# A minibinder on the strand edge of LptC

The surface this binder covers is an exposed β-strand edge and the neighboring strands and loops of LptC, the periplasmic protein of the Bacteroidota lipopolysaccharide export ABC transporter. The 70-residue binder pairs its third strand with that edge and rests a helix alongside. All structures and binding changes here are model predictions, not experimental observations.

Target sequence: MIRNYLLFFSALFSLVACGPKEEDFKKIPSIIYDLPVEVGNNVSIAYTDSGYLKAKLFAPLLERYASDARNQTEMKDGITAYFYSQEGKVNSYIKSKYAVRDERDRTITARKDVNVVNNKGDTLRTEELIWDEKTDRIYSDKSVRITSPDKIILGTGFESNTAFTKFRVLNITGIISLNQ

Starting binder: MIILRIKEYKDGSLEVEIKEPGVKHDIIYEYNYGKDEKKRRKFIRRIERRGRRLAKKKGLPFELRYRKIR

Predicted structure:
Amino acid sequence: MIRNYLLFFSALFSLVACGPKEEDFKKIPSIIYDLPVEVGNNVSIAYTDSGYLKAKLFAPLLERYASDARNQTEMKDGITAYFYSQEGKVNSYIKSKYAVRDERDRTITARKDVNVVNNKGDTLRTEELIWDEKTDRIYSDKSVRITSPDKIILGTGFESNTAFTKFRVLNITGIISLNQ
Amino acid sequence: MIILRIKEYKDGSLEVEIKEPGVKHDIIYEYNYGKDEKKRRKFIRRIERRGRRLAKKKGLPFELRYRKIR
């Protein structure tokens, strides 16, 4: 009885023993691999200050890089980001097809088809928008198109609060009045 | 001190926070590994390793705070 179990157990073990040894990986010539250390699907990110929810971000894909050469969190499949009032209402939201957080600078850069909507009916379209988490400034040096109920503003450069209620286009290149 | 907080929920979701001294906001990541306990455990080990490396790089002590939520 015990002899049969030992032979059976021994056969199963021999099938597993053919894998590479850990030391063999250490002998591989030095190649810099830029691989994510953490990967998440359908990740949510909550920014709070003293229990108050300031922002919530949703990323279908999140990849964390933690080397000195690349210390960032990449969201290749885009984000939806909500910014909240102290009363818990949505002040604004941002959607983009790509985003990256610089872990040293504590900035989030949204890229590719960036759309912003505030709670006053204003929208903003651009190719790049940066949120500085330290100062709560939102800005861009790219072309912007801002649509409000009564006008469209075209320009380059943009600055705003996170609510998108106090914003400025740095170099206005056009204004189109709408029939309101 | 570098503090790694992990809350594990019954549905397999994880709340993860790495706190550094002097950082203004609390940033809480929520990951969901569902019933895949092996991927969840592997992810927790990777996060703890990154937290310990951060503490070593900054010359700070490290504390893991792990809790299962019922």
């Amino acid at each position: 009885m015990i002899r049969n179990y030992l032979l059976f157990f021994s056969a199963l073990f021999s099938l597993v023993a053919c894998g590479p040894k850990e030391e063999d990986f250490k002998k591989i010539p030095s190649i810099i691999y830029d691989l994510p250390v953490e990967v998440g699907n359908n990740v949510s990110i909550a920014y709070t200050d003293s229990g108050y929810l300031k922002a919530k971000l949703f990323a279908p894909l999140l990849e964390r890089y933690a080397s000195d050469a690349r210390n960032q969190t990449e969201m290749k499949d885009g984000i939806t980001a909500y910014f909240y009032s102290q009363e818990g209402k949505v002040n604004s939201y941002i959607k983009s097809k790509y985003a990256v957080r610089d872990e040293r600078d504590r900035t989030i850069t949204a890229r590719k088809d960036v759309n912003v909507v505030n709670n006053k009916g204003d929208t903003l379209r651009t190719e790049e928008l940066i949120w500085d988490e330290k100062t709560d400034r939102i800005y861009s040096d790219k072309s912007v198109r801002i649509t409000s109920p009564d006008k469209i503003i075209l320009g380059t450069g943009f600055e705003s609060n996170t609510a998108f209620t106090k914003f400025r286009v740095l170099n206005i290149t056009g204004i189109i009045s709408l029939n309101q | 001190m570098i503090i790694l907080r992990i809350k594990e929920y019954k549905d397999g979701s994880l709340e993860v926070e790495i706190k550094e001294p002097g950082v203004k906001h609390d940033i809480i990541y929520e990951y969901n590994y569902g019933k895949d306990e092996k991927k969840r455990r592997k992810f927790i080990r990777r996060i703890e390793r990154r937290g310990r490396r951060l503490a070593k790089k900054k010359g700070l002590p490290f504390e893991l705070r792990y809790r299962k939520i019922r």

Swaps are always in the binder, and each variant is built on the running best.

## The pairing strand and adjoining loop

The first variant changes tyrosine 29 to isoleucine. The tyrosine lies against target Ile45 and Leu62. The binder bearing this swap is predicted to underperform the starting design by far. No reliable pose emerges, perhaps because the shorter, branched side chain cannot cover this hydrophobic patch.

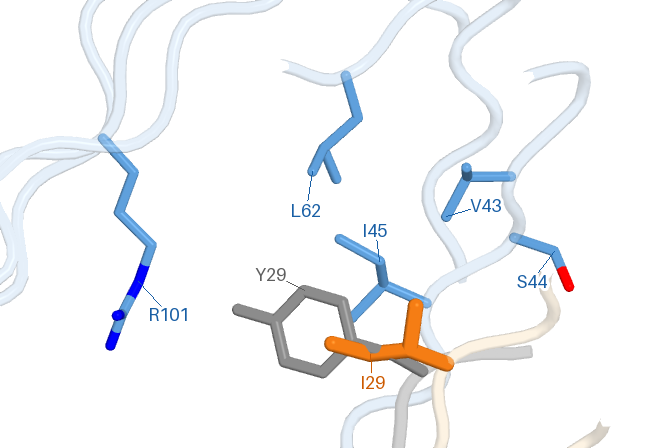
Tyrosine 29 to isoleucine near target Ile45 and Leu62, with the old side chain gray, the new one orange and target residues blue. The close-ups each come from a single predicted structure, whose polar contacts are dashed; the text counts only contacts that most of the models share.

Next come lysine 24 to asparagine and asparagine 32 to proline. The loop lysine forms a salt bridge with target Asp136, while Asn32, in the strand, has no lasting contact. The pair is evaluated for binding, and the computed call is strongly unfavorable. The binder docks differently, with Pro32 against target Asp49. Proline lacks a backbone NH and may disturb the strand, though its effect is not isolated.

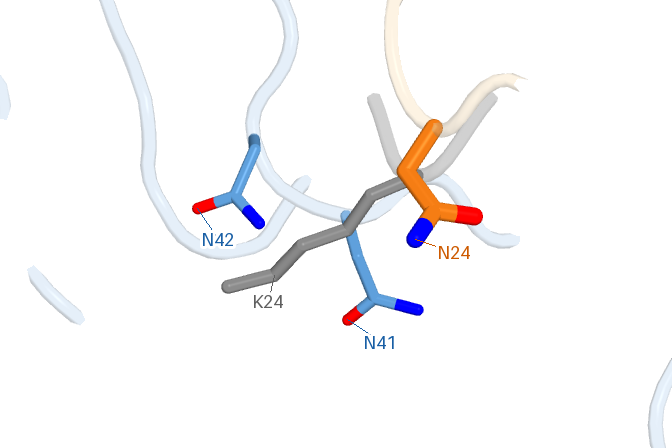
Lysine 24 to asparagine near target Asn41 and Asn42, with the old binder overlaid on the new pose.

Histidine 25 to aspartate is paired with arginine 46 to lysine. The loop histidine rests on target Tyr47 and Lys54, and the helix arginine only grazes Val37 and Glu38. Owing to these swaps, the modelled complex strengthens, and the variant becomes the running best. Asp25 forms a salt bridge with target Lys54, despite the nearby negative charges of Asp49 and Asp136. Lys46 stays peripheral, so the bridge is the likelier cause.

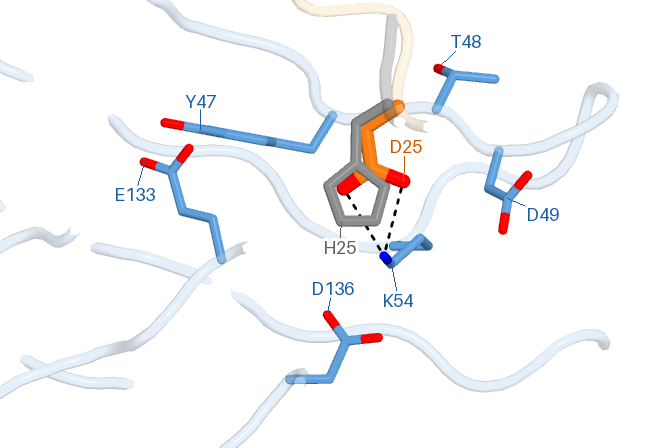
Histidine 25 to aspartate among target Tyr47, Asp49, Lys54 and Asp136.

Another variant combines aspartate 26 to methionine and tyrosine 33 to glutamine. Asp26 pairs backbone to backbone with target Thr48, and Tyr33 hydrogen-bonds to the backbone of target Val39. This binder is predicted to fall far behind the running best. Its pose shifts, with Met26 brushing target Ser44 and Gln33 against Ser50. Changing both ends of the strand may loosen its alignment.

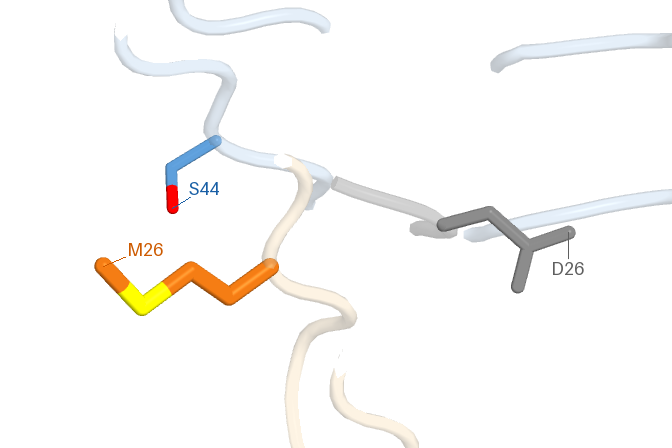
Aspartate 26 to methionine near target Ser44, with the old binder overlaid on the new pose.

Isoleucine 27 to methionine changes a strand residue that leans on target Tyr47. Evaluated alone, the swap draws a strongly unfavorable prediction. Methionine also reaches target Ile45 and Arg101, but binder Val23 leaves target Arg106, and Asp25 stops packing against Lys54 while gaining a salt bridge to Arg106. The cost may come from rearranging this particular loop.

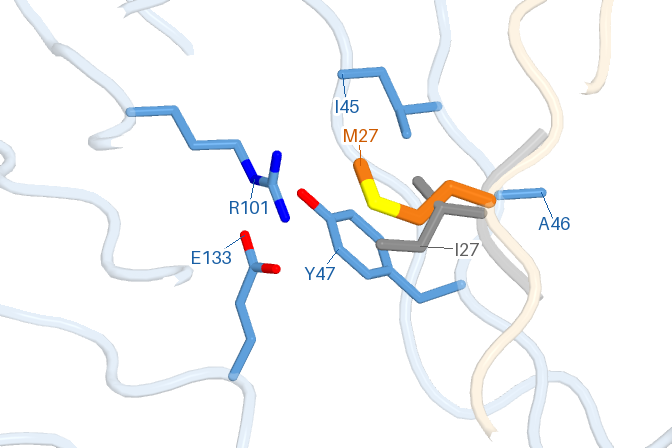
Isoleucine 27 to methionine beside target Ile45, Tyr47 and Arg101.

Aspartate 25 to lysine comes with glutamate 30 to arginine. Asp25 bridges to target Lys54, and Glu30 bonds to target Ser44 through both backbone and side chain. With these swaps, the modelled complex weakens sharply. Lys25 bonds to target Asp136 and the backbone of Glu133 and Lys134, but sits near the like-charged Lys54. Arg30 keeps only the backbone bond. Either the repulsion or the lost bond could be responsible.

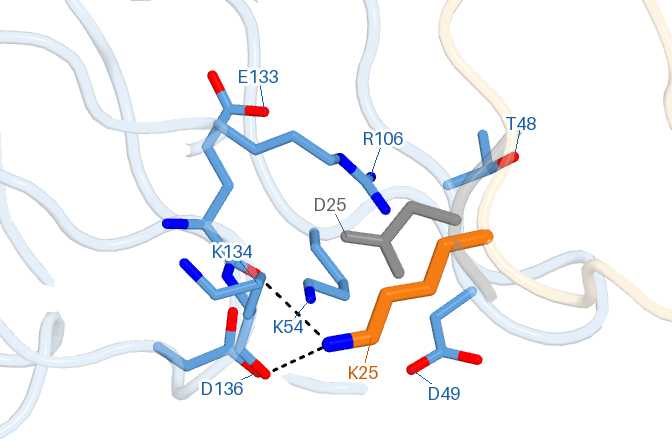
Aspartate 25 to lysine among target Lys54, Glu133, Lys134 and Asp136.

## The helix face, strand and loop

One variant carries isoleucine 28 to methionine, glutamate 30 to asparagine and isoleucine 47 to lysine. The first two positions pair with target Ala46 and Ser44, while Ile47 in the helix touches target Glu38. The resulting binder is expected to perform far below the running best. Backbone pairing survives and Lys47 bridges to Glu38, but the side-chain bond to Ser44 disappears, as does the bridge from binder Lys57 to target Asp68. These losses may outweigh the new charge pair.

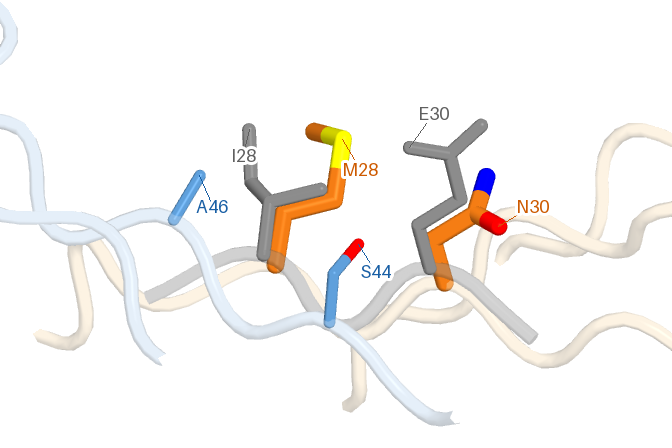
Glutamate 30 to asparagine and isoleucine 28 to methionine opposite target Ser44 and Ala46.

Aspartate 25 to tyrosine replaces the residue bridging to target Lys54. The computed call on this single swap is favorable, and it joins the running best. The ring contacts target Tyr47, Thr48, Asp49, Lys54, Trp131, Glu133 and Asp136, with a hydrogen bond to Asp136. Binder Asp26 also gains a bond to Thr48. A large, neutral side chain probably fills this site better while avoiding repulsion from its acids.

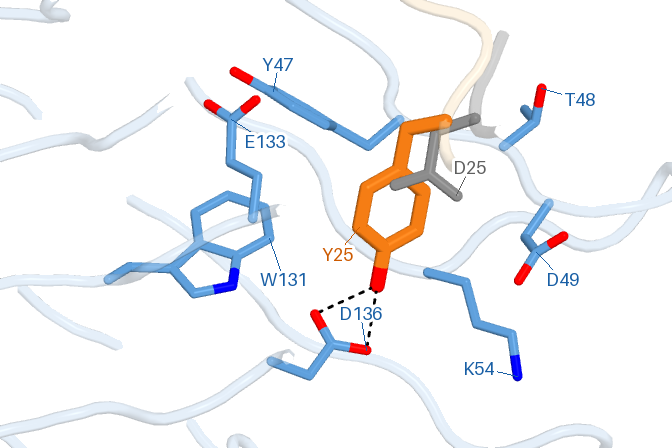
Aspartate 25 to tyrosine among target Tyr47, Lys54, Trp131, Glu133 and Asp136.

Glutamate 20 to glutamine accompanies aspartate 26 to threonine. Glu20, in a loop, forms a salt bridge with target Arg106, and Asp26 bonds to target Thr48. Owing to the pair, the complex is predicted to weaken greatly. No dependable pose is found. Glutamine lacks the charge for the bridge, but the threonine may contribute too.

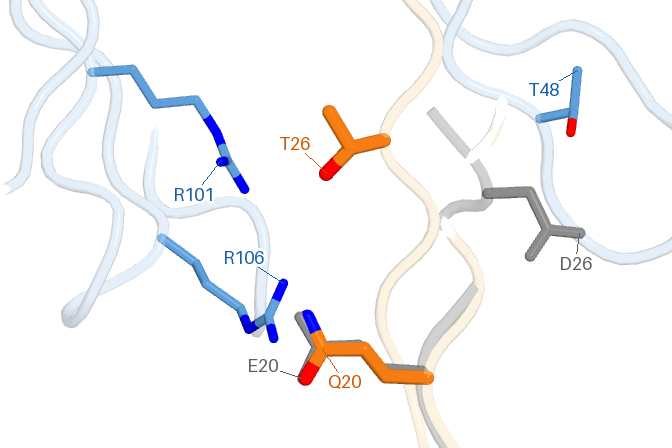
Aspartate 26 to threonine and glutamate 20 to glutamine near target Thr48 and Arg106, overlaid on the earlier pose.

Lysine 24 to isoleucine, isoleucine 27 to leucine and phenylalanine 43 to leucine arrive together. The old residues meet target Asp136, Tyr47 and Glu38, respectively. The binder bearing them badly underperforms the running best in the model. Both leucines keep their partners, Ile24 trades the salt bridge for contact with target Lys134, and binder Tyr25 loses target Trp131. These modest changes do not readily explain so large a drop.

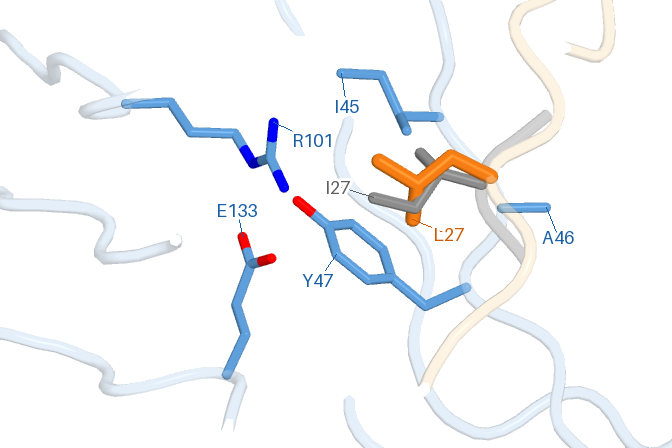
Isoleucine 27 to leucine beside target Ile45, Tyr47 and Arg101.

Another combination is tyrosine 25 to phenylalanine, glutamate 30 to aspartate and isoleucine 47 to phenylalanine. The old residues hydrogen-bond to target Asp136, hydrogen-bond to Ser44 and touch Glu38, respectively. The predicted verdict is strongly unfavorable. Both phenylalanines keep most of the packing, but the side-chain bonds to Asp136 and Ser44 vanish, along with binder Lys24's salt bridge. Losing these polar contacts together is a plausible cause.

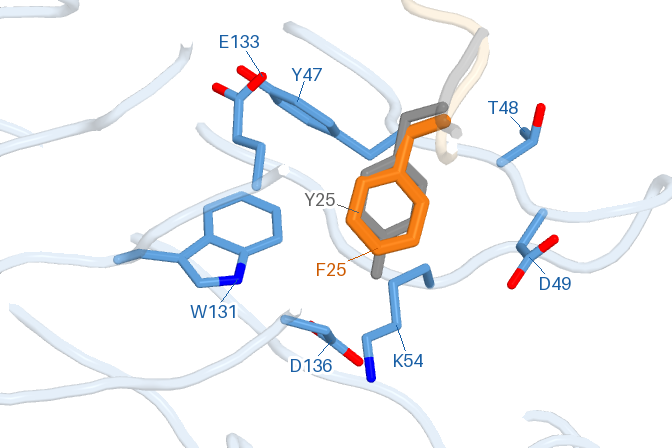
Tyrosine 25 to phenylalanine among target Tyr47, Lys54, Trp131 and Asp136.

## Around target Asp136, Tyr47 and Glu38

Lysine 24 to asparagine and isoleucine 27 to methionine are now tried together, replacing residues that meet target Asp136 and Tyr47. The modelled complex holds about as well as before, and the running best stays. Asn24 only skims target Asp49, while Met27 adds Ile45 and Arg101. Binder Tyr25 moves its hydrogen bond to target Glu133 and loses Asp49 and Trp131. Methionine's earlier penalty evidently depends on its neighbors.

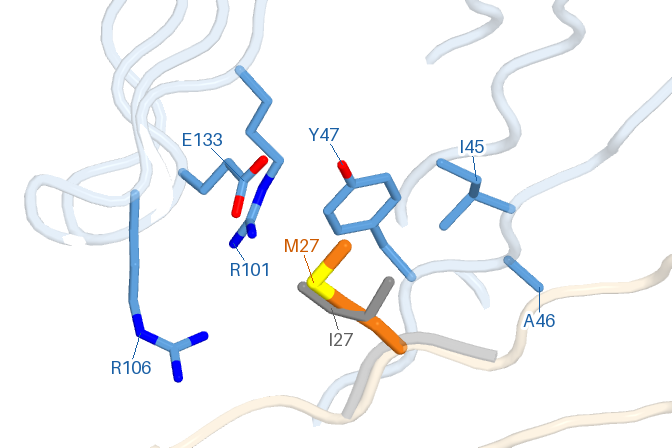
Isoleucine 27 to methionine beside target Ile45, Tyr47 and Arg101.

Lysine 24 to methionine and aspartate 26 to histidine alter the partners of target Asp136 and Thr48. This binder is predicted to trail the running best by a wide margin. It settles in another pose, with Met24 on target Glu38 and Val43, and His26 bonded to Ser44. Every variant replacing Asp26 has changed or lost its pose, which suggests an anchoring role, although none changes it alone.

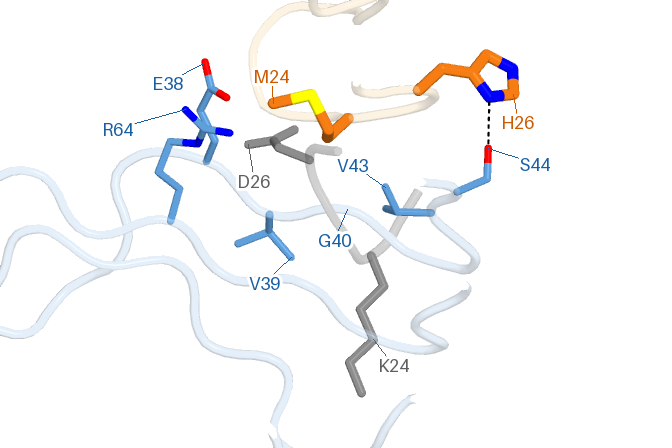
Lysine 24 to methionine and aspartate 26 to histidine near target Glu38, Val43 and Ser44, with the old binder overlaid on the new pose.

Lysine 24 to asparagine and isoleucine 27 to methionine return alongside lysine 46 to serine. Lys24 and Ile27 meet target Asp136 and Tyr47, while Lys46 scarcely reaches Val37 and Glu38. The computed call is favorable, and all three swaps enter the running best. Ser46 nestles against target Glu38 and hydrogen-bonds to it and to the Val37 backbone. Since the other two swaps were neutral together, the serine accounts for the gain here, probably by offering a short, well-placed hydroxyl.

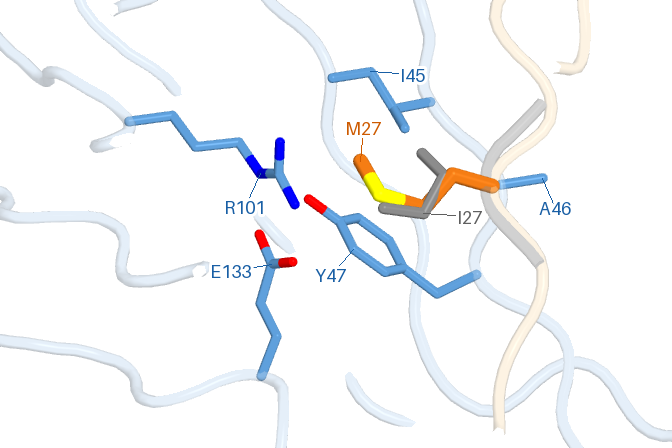
Isoleucine 27 to methionine near target Ile45, Tyr47 and Arg101.

Glutamate 20 to alanine, tyrosine 31 to histidine and phenylalanine 43 to valine replace residues that bridge to target Arg106, cover Gly40 and Val43, and touch Glu38, respectively. Owing to these swaps, predicted binding weakens drastically. The model finds no trustworthy pose. All three side chains shrink, plausibly removing support at several sites at once.

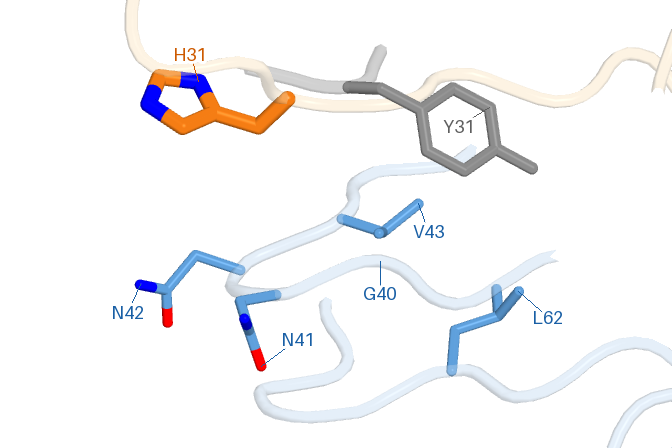
Tyrosine 31 to histidine near target Gly40 and Val43, overlaid on the earlier pose.

## What this surface wants

The best design overall carries Asn24, Tyr25, Met27 and Ser46. It is predicted to bind far better than the starting design, with a confidently modelled interface.

Final binder: MIILRIKEYKDGSLEVEIKEPGVNYDMIYEYNYGKDEKKRRKFIRSIERRGRRLAKKKGLPFELRYRKIR

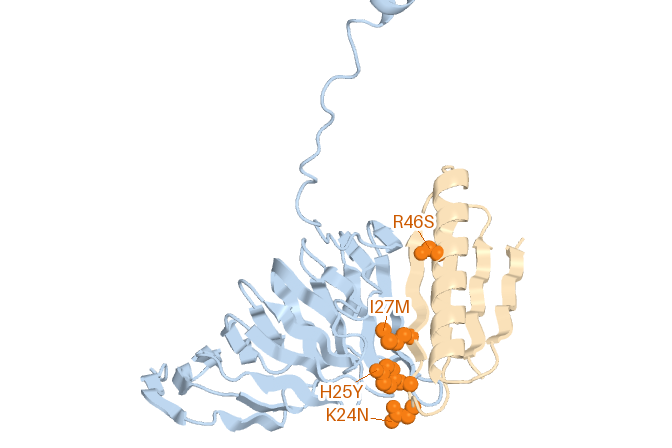
The whole final complex, with the target pale blue, the binder pale orange and side chains that differ from the start as orange spheres.

The predictions favor a binder strand paired through positions 26, 28 and 30 with target Thr48, Ala46 and Ser44. The clearest side-chain preferences are tyrosine at 25 beside target Tyr47, Lys54 and Glu133, tyrosine at 29 over Ile45 and Leu62, and serine at 46 against Val37 and Glu38. Position 27 takes a hydrophobic residue, with methionine tolerated alongside Asn24 and Tyr25.

Less directly, the predictions favor keeping binder Asp26, Glu30 for its side-chain bond to target Ser44, Glu20 opposite Arg106, Tyr31 and Tyr33 near target residues 39 to 43, and Phe43 and Ile47 against Glu38. Binder Arg50 and Lys57 supply further salt bridges to target Glu38 and Asp68. The changes to avoid are shrinking the aromatic contacts and, more tentatively, putting proline in the strand or a positive charge at 25 beside target Lys54.